A binder for this site faced a mixed chemical problem: a mostly helical surface where arginines, lysines and an aspartate lay among aromatic and aliphatic side chains. The target was a lysozyme inhibitor LprI-like N-terminal domain-containing protein from Sphingomonas, and the binder was an antibody Fv.

Target sequence: MLMAALAAATPTTRPSPTPGPQTQRALAEYKVADTAMVSQWRITNAFMKGKDAQDHRRSHFAFADALLTSQRAWIAYRDAACRVEGGVHAGDVRQALIVAQCKTALTNARRLQLKGLMASE

Starting Fv: VH: EVQLVQSGAEVKKPGSSVKVSCKASGGTFSDLAISWVRQAPGQGLEWMGGIDLVLDAINYAQKFQGRVTITADESTSTAYMELSSLRSEDTAVYYCARDVQGFYDDPPSWGQGTLVTVSS VL: NFMLTQPHSVSESPGKTVTISCTRSSGSIMSSYVYWYQQRPGSAPTTVIYRNSDRPSGVPDRFSGSIDSSSNSASLTISGLKTEDEADYYCQSVEFPLGLAVFGGGTKLTVL

Folding the sequences together gives this model.
Amino acid sequence: MLMAALAAATPTTRPSPTPGPQTQRALAEYKVADTAMVSQWRITNAFMKGKDAQDHRRSHFAFADALLTSQRAWIAYRDAACRVEGGVHAGDVRQALIVAQCKTALTNARRLQLKGLMASE
Amino acid sequence: EVQLVQSGAEVKKPGSSVKVSCKASGGTFSDLAISWVRQAPGQGLEWMGGIDLVLDAINYAQKFQGRVTITADESTSTAYMELSSLRSEDTAVYYCARDVQGFYDDPPSWGQGTLVTVSS
Amino acid sequence: NFMLTQPHSVSESPGKTVTISCTRSSGSIMSSYVYWYQQRPGSAPTTVIYRNSDRPSGVPDRFSGSIDSSSNSASLTISGLKTEDEADYYCQSVEFPLGLAVFGGGTKLTVL
Repeated sequence: MLMAALAAATPTTRPSPTPGPQTQRALAEYKVADTAMVSQWRITNAFMKGKDAQDHRRSHFAFADALLTSQRAWIAYRDAACRVEGGVHAGDVRQALIVAQCKTALTNARRLQLKGLMASE
Repeated sequence: EVQLVQSGAEVKKPGSSVKVSCKASGGTFSDLAISWVRQAPGQGLEWMGGIDLVLDAINYAQKFQGRVTITADESTSTAYMELSSLRSEDTAVYYCARDVQGFYDDPPSWGQGTLVTVSS
Repeated sequence: NFMLTQPHSVSESPGKTVTISCTRSSGSIMSSYVYWYQQRPGSAPTTVIYRNSDRPSGVPDRFSGSIDSSSNSASLTISGLKTEDEADYYCQSVEFPLGLAVFGGGTKLTVL
């Protein structure tokens, strides 16, 4: 019955996955930042497609393709970097909070980078 | 939790086209990346392509380039896959699945599958 | 443009441990995440491992995933085998950053 004490009709023997109030607020703030960044992405993506349509140089540079590649790489970076930050607090109830705050900061910075790409030249 | 529900089974003649639908519920449709994966009888899983609604991007497997068209309708939260110039070897179960392309943190989830039979 | 190679079948007794391999033909297994799917006959696949080693909610911890860079492979390990684990198992990865998904050929697990 040792495994039953872990899994049987008793309450869970592991910390609850339900986030506390601080973590819930941090996740909501991340969603706001993500929504704002996605809105900027759509604008910047359309701008880069416009640059492709007006690029008459012999060595065409696929601006929209390069932008898409950069965004996919940035998403992978964000998730990996924030996993490292959260891992410093592994086993701590603040792990999910730290991850959410990390993602918010990186996402807000990326939104500004995307906006800046339209201001070049 | 996102749920994917697909259209019903179809029987098609060679040379025709089929359009399979995948309706998403339980989340925000514009946050999803939806892939199409098929499985011929007794065979393994084969990726056909996907649409990333977050980044407004579509990618196709080279084998299906020119025959497959993937679209989405935000107003109905539905993705579509259309395969043209059908042959008997296109007989398969067609699945939609989220996040199989691996760009996002969520575990992939799968629709129930749609059997398409191509026979003369 | 890589392949993922799995054994065609594996078998083991209830209560024992099985390991299913997934070997990448070119490029590093470390260049993108590996996913594992369980498919019972007549059913859609379900995810048992994502991001190399993470379990979705509801997947028991007797399912584990690992990466071995020296053999350029991933592994799914199922301990404490139960008869309901009898299924086909697929590994999957992607050609990052383009997101071109690649599935292994599948492994039929028999629990005898």

All structures, and the binding outcomes drawn from them, were computed rather than measured. Numbering ran sequentially along each chain, and residues without a chain label belong to the target. Each trial was compared with the baseline, the best design up to that point.

In trial 1, the binder bearing heavy-chain p.Leu53Val and p.Asp56Glu with light-chain p.Arg51Ser was predicted to engage the target far less tightly than the baseline. Heavy-chain Leu53 had made a backbone hydrogen bond to Arg42. No reliable pose emerged to explain the loss.

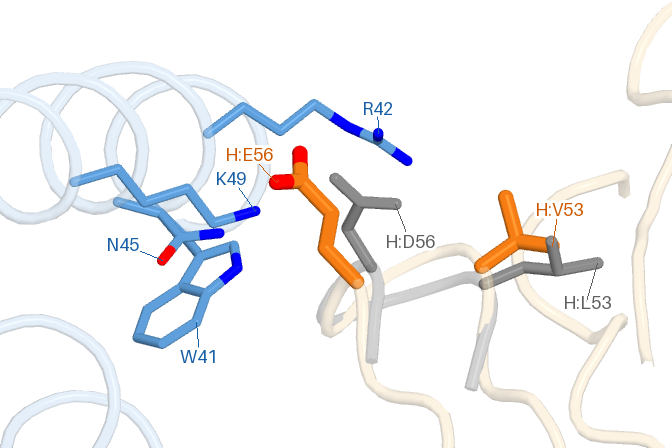
Heavy-chain p.Asp56Glu and p.Leu53Val on the earlier pose near Trp41, Arg42, Asn45 and Lys49, with old side chains gray, new ones orange and target residues blue. The close-ups each come from a single predicted structure, whose polar contacts are dashed; a bond that most other predictions lack is treated as absent in the text.

In trial 2, heavy-chain p.Asn59Tyr and p.Asp105Arg with light-chain p.Arg51His rendered predicted binding far weaker. Heavy-chain Asn59 had hydrogen-bonded to Arg72, and heavy-chain Asp105 had paired with Lys103. Reversing that charge may have caused repulsion, but the variant could not be placed with confidence.

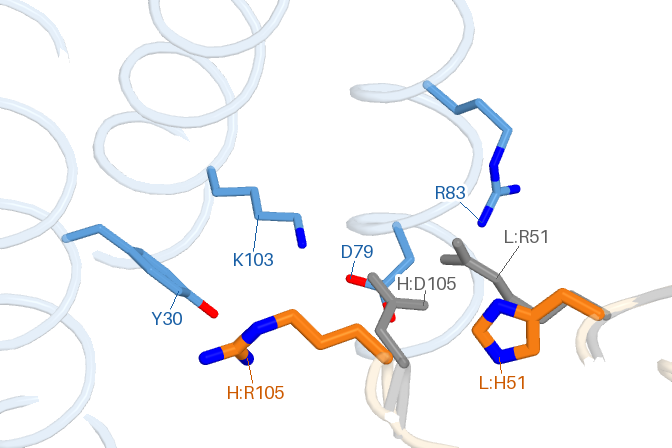
Heavy-chain p.Asp105Arg and light-chain p.Arg51His on the earlier pose near Asp79, Arg83 and Lys103.

In trial 3, the form with light-chain p.Tyr33Phe, p.Phe96Arg and p.Leu98Tyr was predicted to perform far better and became the baseline. Light-chain Arg96 kept the packing against Ala76 and added a salt bridge to Asp79, against which light-chain Phe33 now rested. Light-chain residue 98 still only grazed Arg72. The pose shifted, bringing heavy-chain contacts with Val38 and Ile75. The new charge pair plausibly helped, although no substitution was isolated.

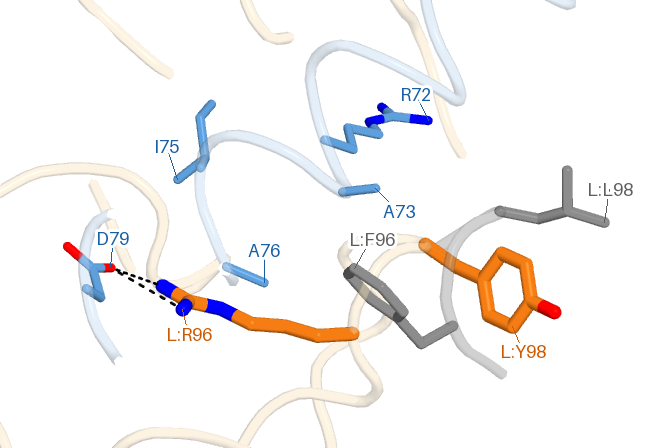
Light-chain p.Phe96Arg and p.Leu98Tyr near Arg72, Ala76 and Asp79.

In trial 4, the binder bearing heavy-chain p.Val54Ile was expected to engage far less tightly than the baseline. Isoleucine still lay against Val38 and made a backbone hydrogen bond to Trp41, but the pose moved and light-chain Arg96 lost its salt bridge. The extra bulk may have displaced distant contacts.

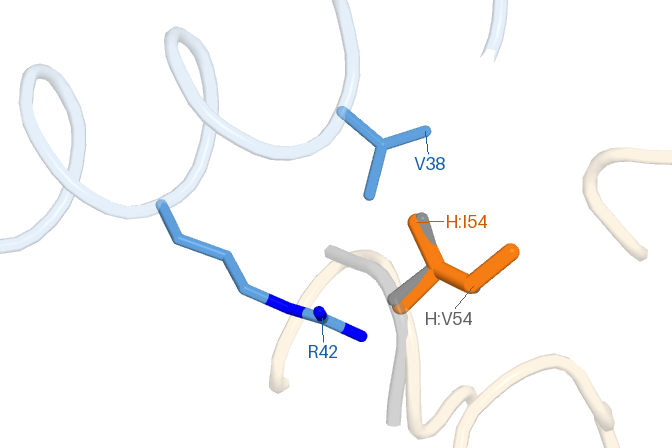
Heavy-chain p.Val54Ile beside Val38 and Arg42.

In trial 5, heavy-chain p.Asn59Asp made the binder far less potent in the prediction. The hydrogen bond to Arg72 became a salt bridge, while the pose shifted and light-chain Phe33 left Asp79. Perhaps the ion pair did not repay the cost of stripping water from a carboxylate.

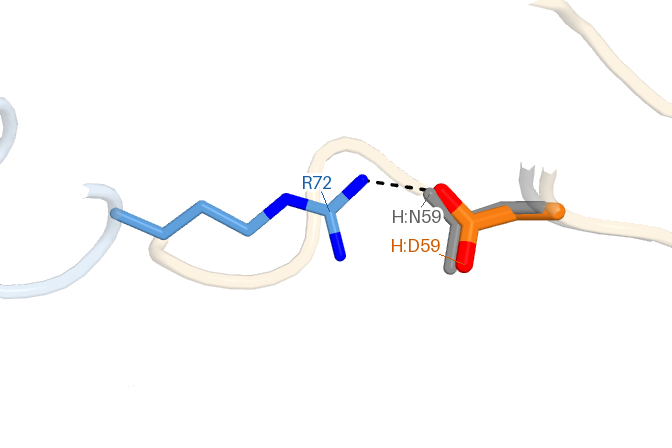
Heavy-chain p.Asn59Asp beside Arg72.

In trial 6, the light-chain p.Tyr98Lys form was computed to perform far better and was carried forward as the baseline. Lysine, like tyrosine, only brushed Arg72, so local contacts did not explain the gain. Elsewhere, light-chain Met30 settled against Arg83 and light-chain Asp61 against Pro15, while heavy-chain Leu53 lost its backbone bond to Arg42.

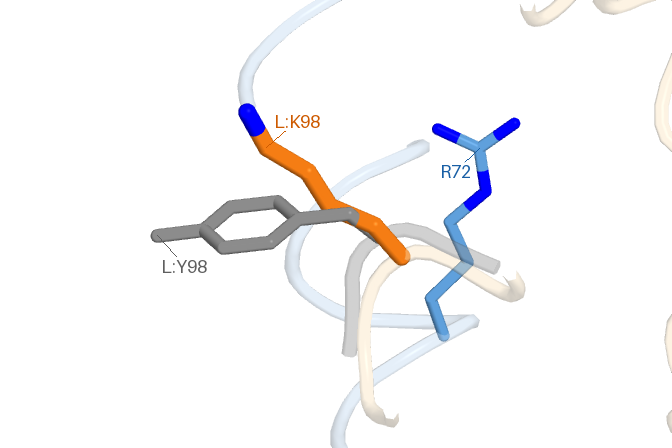
Light-chain p.Tyr98Lys near Arg72.

In trial 7, the binder bearing heavy-chain p.Asp31Gln with light-chain p.Arg55His and p.Pro97Glu was modelled as engaging far less tightly. The substitutions gave up, respectively, a salt bridge to Arg42, packing against Pro15 and packing against Arg72. Any of these losses could have mattered.

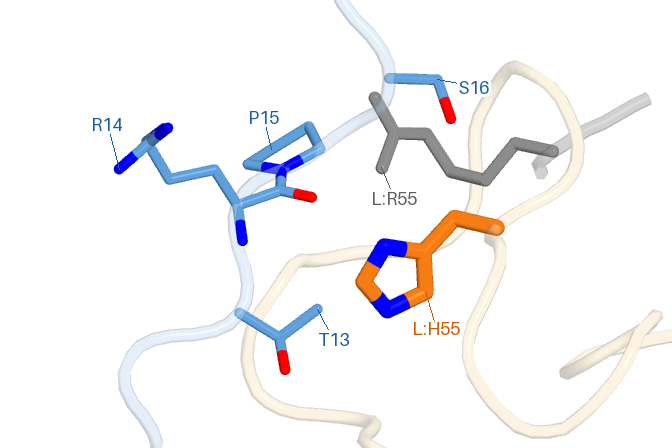
Light-chain p.Arg55His near Thr13, Arg14, Pro15 and Ser16.

In trial 8, heavy-chain p.Asp31Gly and p.Leu55Ile with light-chain p.Phe33Leu greatly reduced predicted binding. The Fv adopted another pose, without the salt bridge from heavy-chain residue 31 to Arg42. Heavy-chain residue 55 moved from Trp41, Leu68 and Gln71 to Thr35 and Val38, and light-chain residue 33 from Asp79 to Ala46 and Lys49.

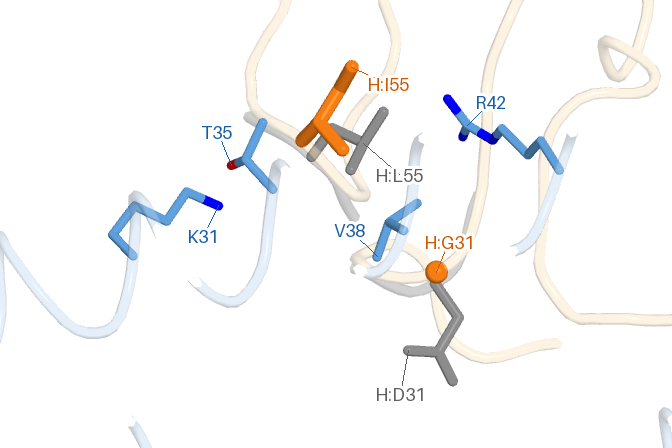
Heavy-chain p.Leu55Ile and p.Asp31Gly near Lys31, Thr35, Val38 and Arg42, with the old binder laid onto the new pose.

In trial 9, the form with heavy-chain p.Ala57Thr and p.Asp105Gln plus light-chain p.Arg96Pro was predicted to fare far worse than the baseline. The replaced residues had supplied packing against Leu68 and salt bridges to Lys103 and Asp79. Removing both charges was a plausible cause, but the pose was uncertain.

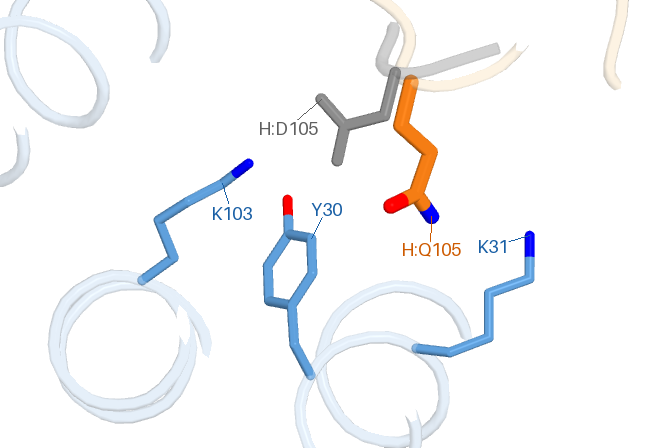
Heavy-chain p.Asp105Gln on the earlier pose near Tyr30, Lys31 and Lys103.

In trial 10, the binder bearing heavy-chain p.Asp105Ala with light-chain p.Asn52Gln and p.Arg96Lys was expected to hold the target far less tightly. Light-chain Lys96 preserved the Asp79 salt bridge, and light-chain residue 52 stayed marginal. Heavy-chain residue 105 traded Lys103 for Tyr30, Lys31 and Asp34, and the shifted heavy chain lost contacts with Leu68 and Arg72. Pairing with Asp79 was apparently not sufficient.

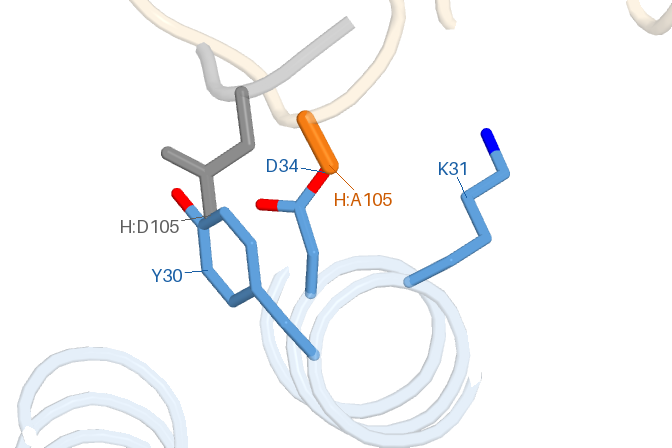
Heavy-chain p.Asp105Ala near Tyr30, Lys31 and Asp34, with the old binder laid onto the new pose.

In trial 11, light-chain p.Asn52Tyr rendered the binder far less potent by computation. The asparagine had scarcely reached Arg83, yet the variant had no dependable pose. The ring may have been too large, though the contacts did not establish why binding was predicted to fall.

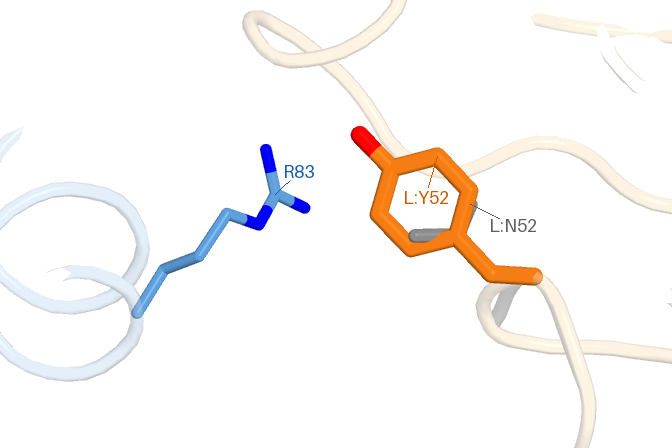
Light-chain p.Asn52Tyr on the earlier pose near Arg83.

In trial 12, the form with heavy-chain p.Ser30Arg, p.Leu55Pro and p.Asn59His performed far worse in the model. The original residues had provided a backbone hydrogen bond to Arg42, packing around Trp41 and a hydrogen bond to Arg72. In the different pose that resulted, no replacement touched the target consistently.

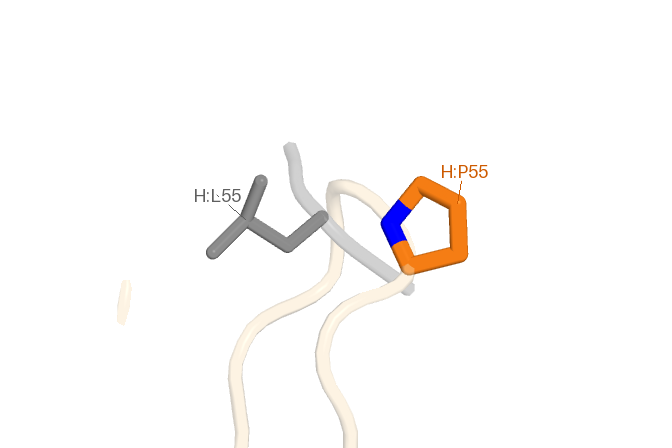
Heavy-chain p.Leu55Pro, with the old binder laid onto the new pose and no target residue close enough to draw.

In trial 13, the binder bearing heavy-chain p.Asp56Tyr with light-chain p.Phe33Ile and p.Arg51Gln was predicted to engage far less tightly. The first two positions had paired with Lys49 and rested against Asp79. Any relief from removing a positive charge near Lys103 seemed outweighed, and no trustworthy pose was found.

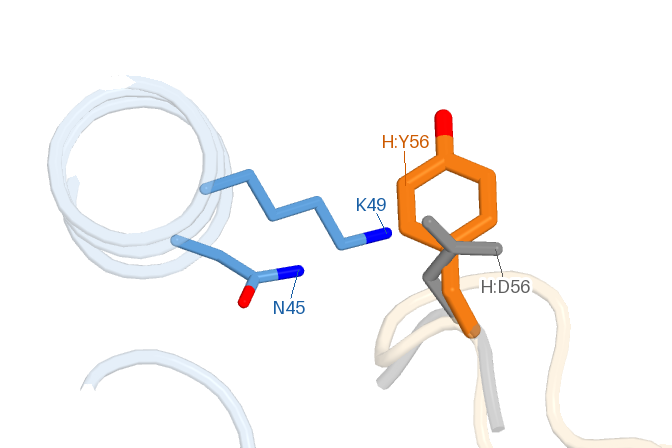
Heavy-chain p.Asp56Tyr on the earlier pose near Asn45 and Lys49.

In trial 14, light-chain p.Met30Tyr left predicted potency about the same, and the baseline stood. Tyrosine kept both the packing and the backbone hydrogen bond with Arg83, although light-chain Asp61 lost Pro15. Either large side chain seemed able to serve here.

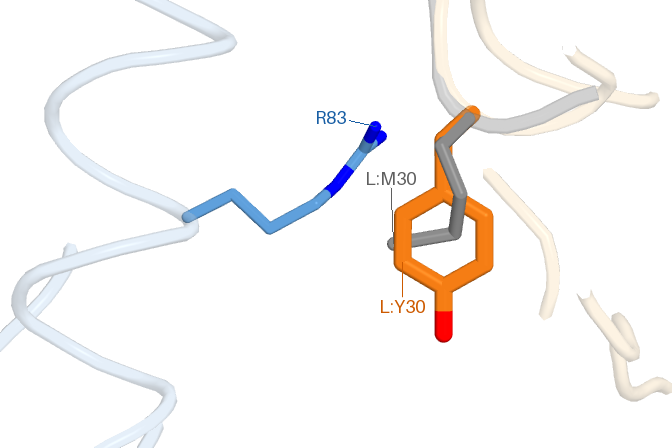
Light-chain p.Met30Tyr beside Arg83.

In trial 15, the form with heavy-chain p.Asp105Asn plus light-chain p.Arg96Asn and p.Pro97Ile was computed to perform far worse. The neutral amides gave up the salt bridges to Lys103 and Asp79, which probably contributed. As the pose shifted, light-chain residue 97 moved from Arg72 to Ala73, and heavy-chain Phe103 also left Arg72.

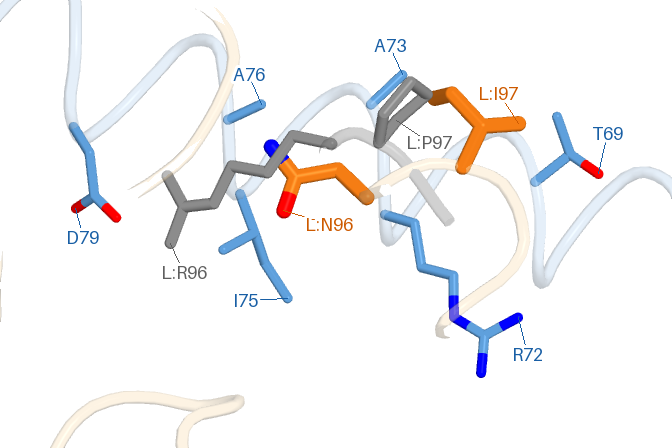
Light-chain p.Arg96Asn and p.Pro97Ile near Arg72, Ala73, Ala76 and Asp79.

In trial 16, the binder bearing heavy-chain p.Leu55Val was expected to engage far less tightly than the baseline. Leucine had nestled against Trp41, Leu68 and Gln71. The shorter, beta-branched valine probably could not fill that patch, although no reliable pose confirmed this.

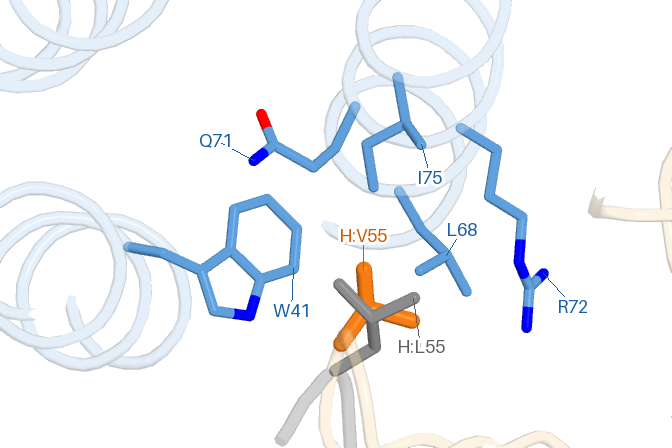
Heavy-chain p.Leu55Val near Trp41, Leu68 and Gln71.

In trial 17, heavy-chain p.Ser30Asp with light-chain p.Met30Asp and p.Ser53Asn rendered modelled binding far weaker. Both aspartates replaced residues that had contacted arginines, Arg42 and Arg83, yet neither formed a salt bridge, and both backbone hydrogen bonds disappeared. The shifted pose also lost the existing salt bridges to Arg42 and Lys49.

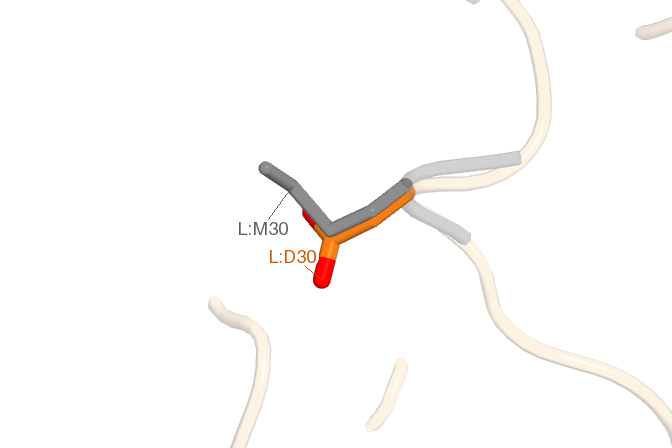
Light-chain p.Met30Asp, with the old binder laid onto the new pose and no target residue within drawing range.

The best design overall came from trial 6. It differed from the start by light-chain p.Tyr33Phe, p.Phe96Arg and p.Leu98Lys, and was predicted to bind far better, with a confidently modelled interface.

Final Fv: VH: EVQLVQSGAEVKKPGSSVKVSCKASGGTFSDLAISWVRQAPGQGLEWMGGIDLVLDAINYAQKFQGRVTITADESTSTAYMELSSLRSEDTAVYYCARDVQGFYDDPPSWGQGTLVTVSS VL: NFMLTQPHSVSESPGKTVTISCTRSSGSIMSSFVYWYQQRPGSAPTTVIYRNSDRPSGVPDRFSGSIDSSSNSASLTISGLKTEDEADYYCQSVERPKGLAVFGGGTKLTVL

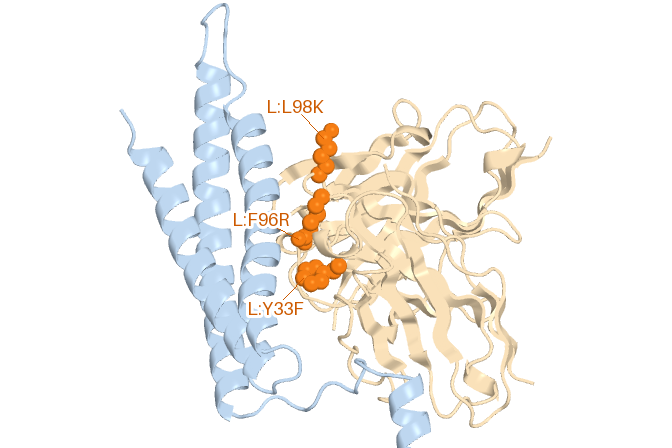
The whole final complex, with the target pale blue, the binder pale orange and side chains that differ from the start as orange spheres.

The predictions favored a binder combining closely fitted nonpolar contacts with matched charges. On the heavy chain, that meant Val54 against target Val38, Leu55 against target Trp41 and Leu68, and Phe103 against target Arg72 and Ile75. Neutral heavy-chain Asn59 hydrogen-bonded to Arg72, while heavy-chain aspartates 31, 56 and 105 paired with Arg42, Lys49 and Lys103. Light-chain Arg96 and light-chain Phe33 met Asp79, though these two and the aspartates were only ever changed alongside other residues. Light-chain position 98 preferred lysine to tyrosine despite little contact, and light-chain position 30 accepted methionine or tyrosine against Arg83.

The clearest things to avoid, each tested alone, were isoleucine at heavy-chain 54, valine at heavy-chain 55, aspartate at heavy-chain 59 and tyrosine at light-chain 52. The predictions also disfavored combinations that replaced salt-bridging residues with neutral ones, and did not reward simply adding acids near the target's arginines.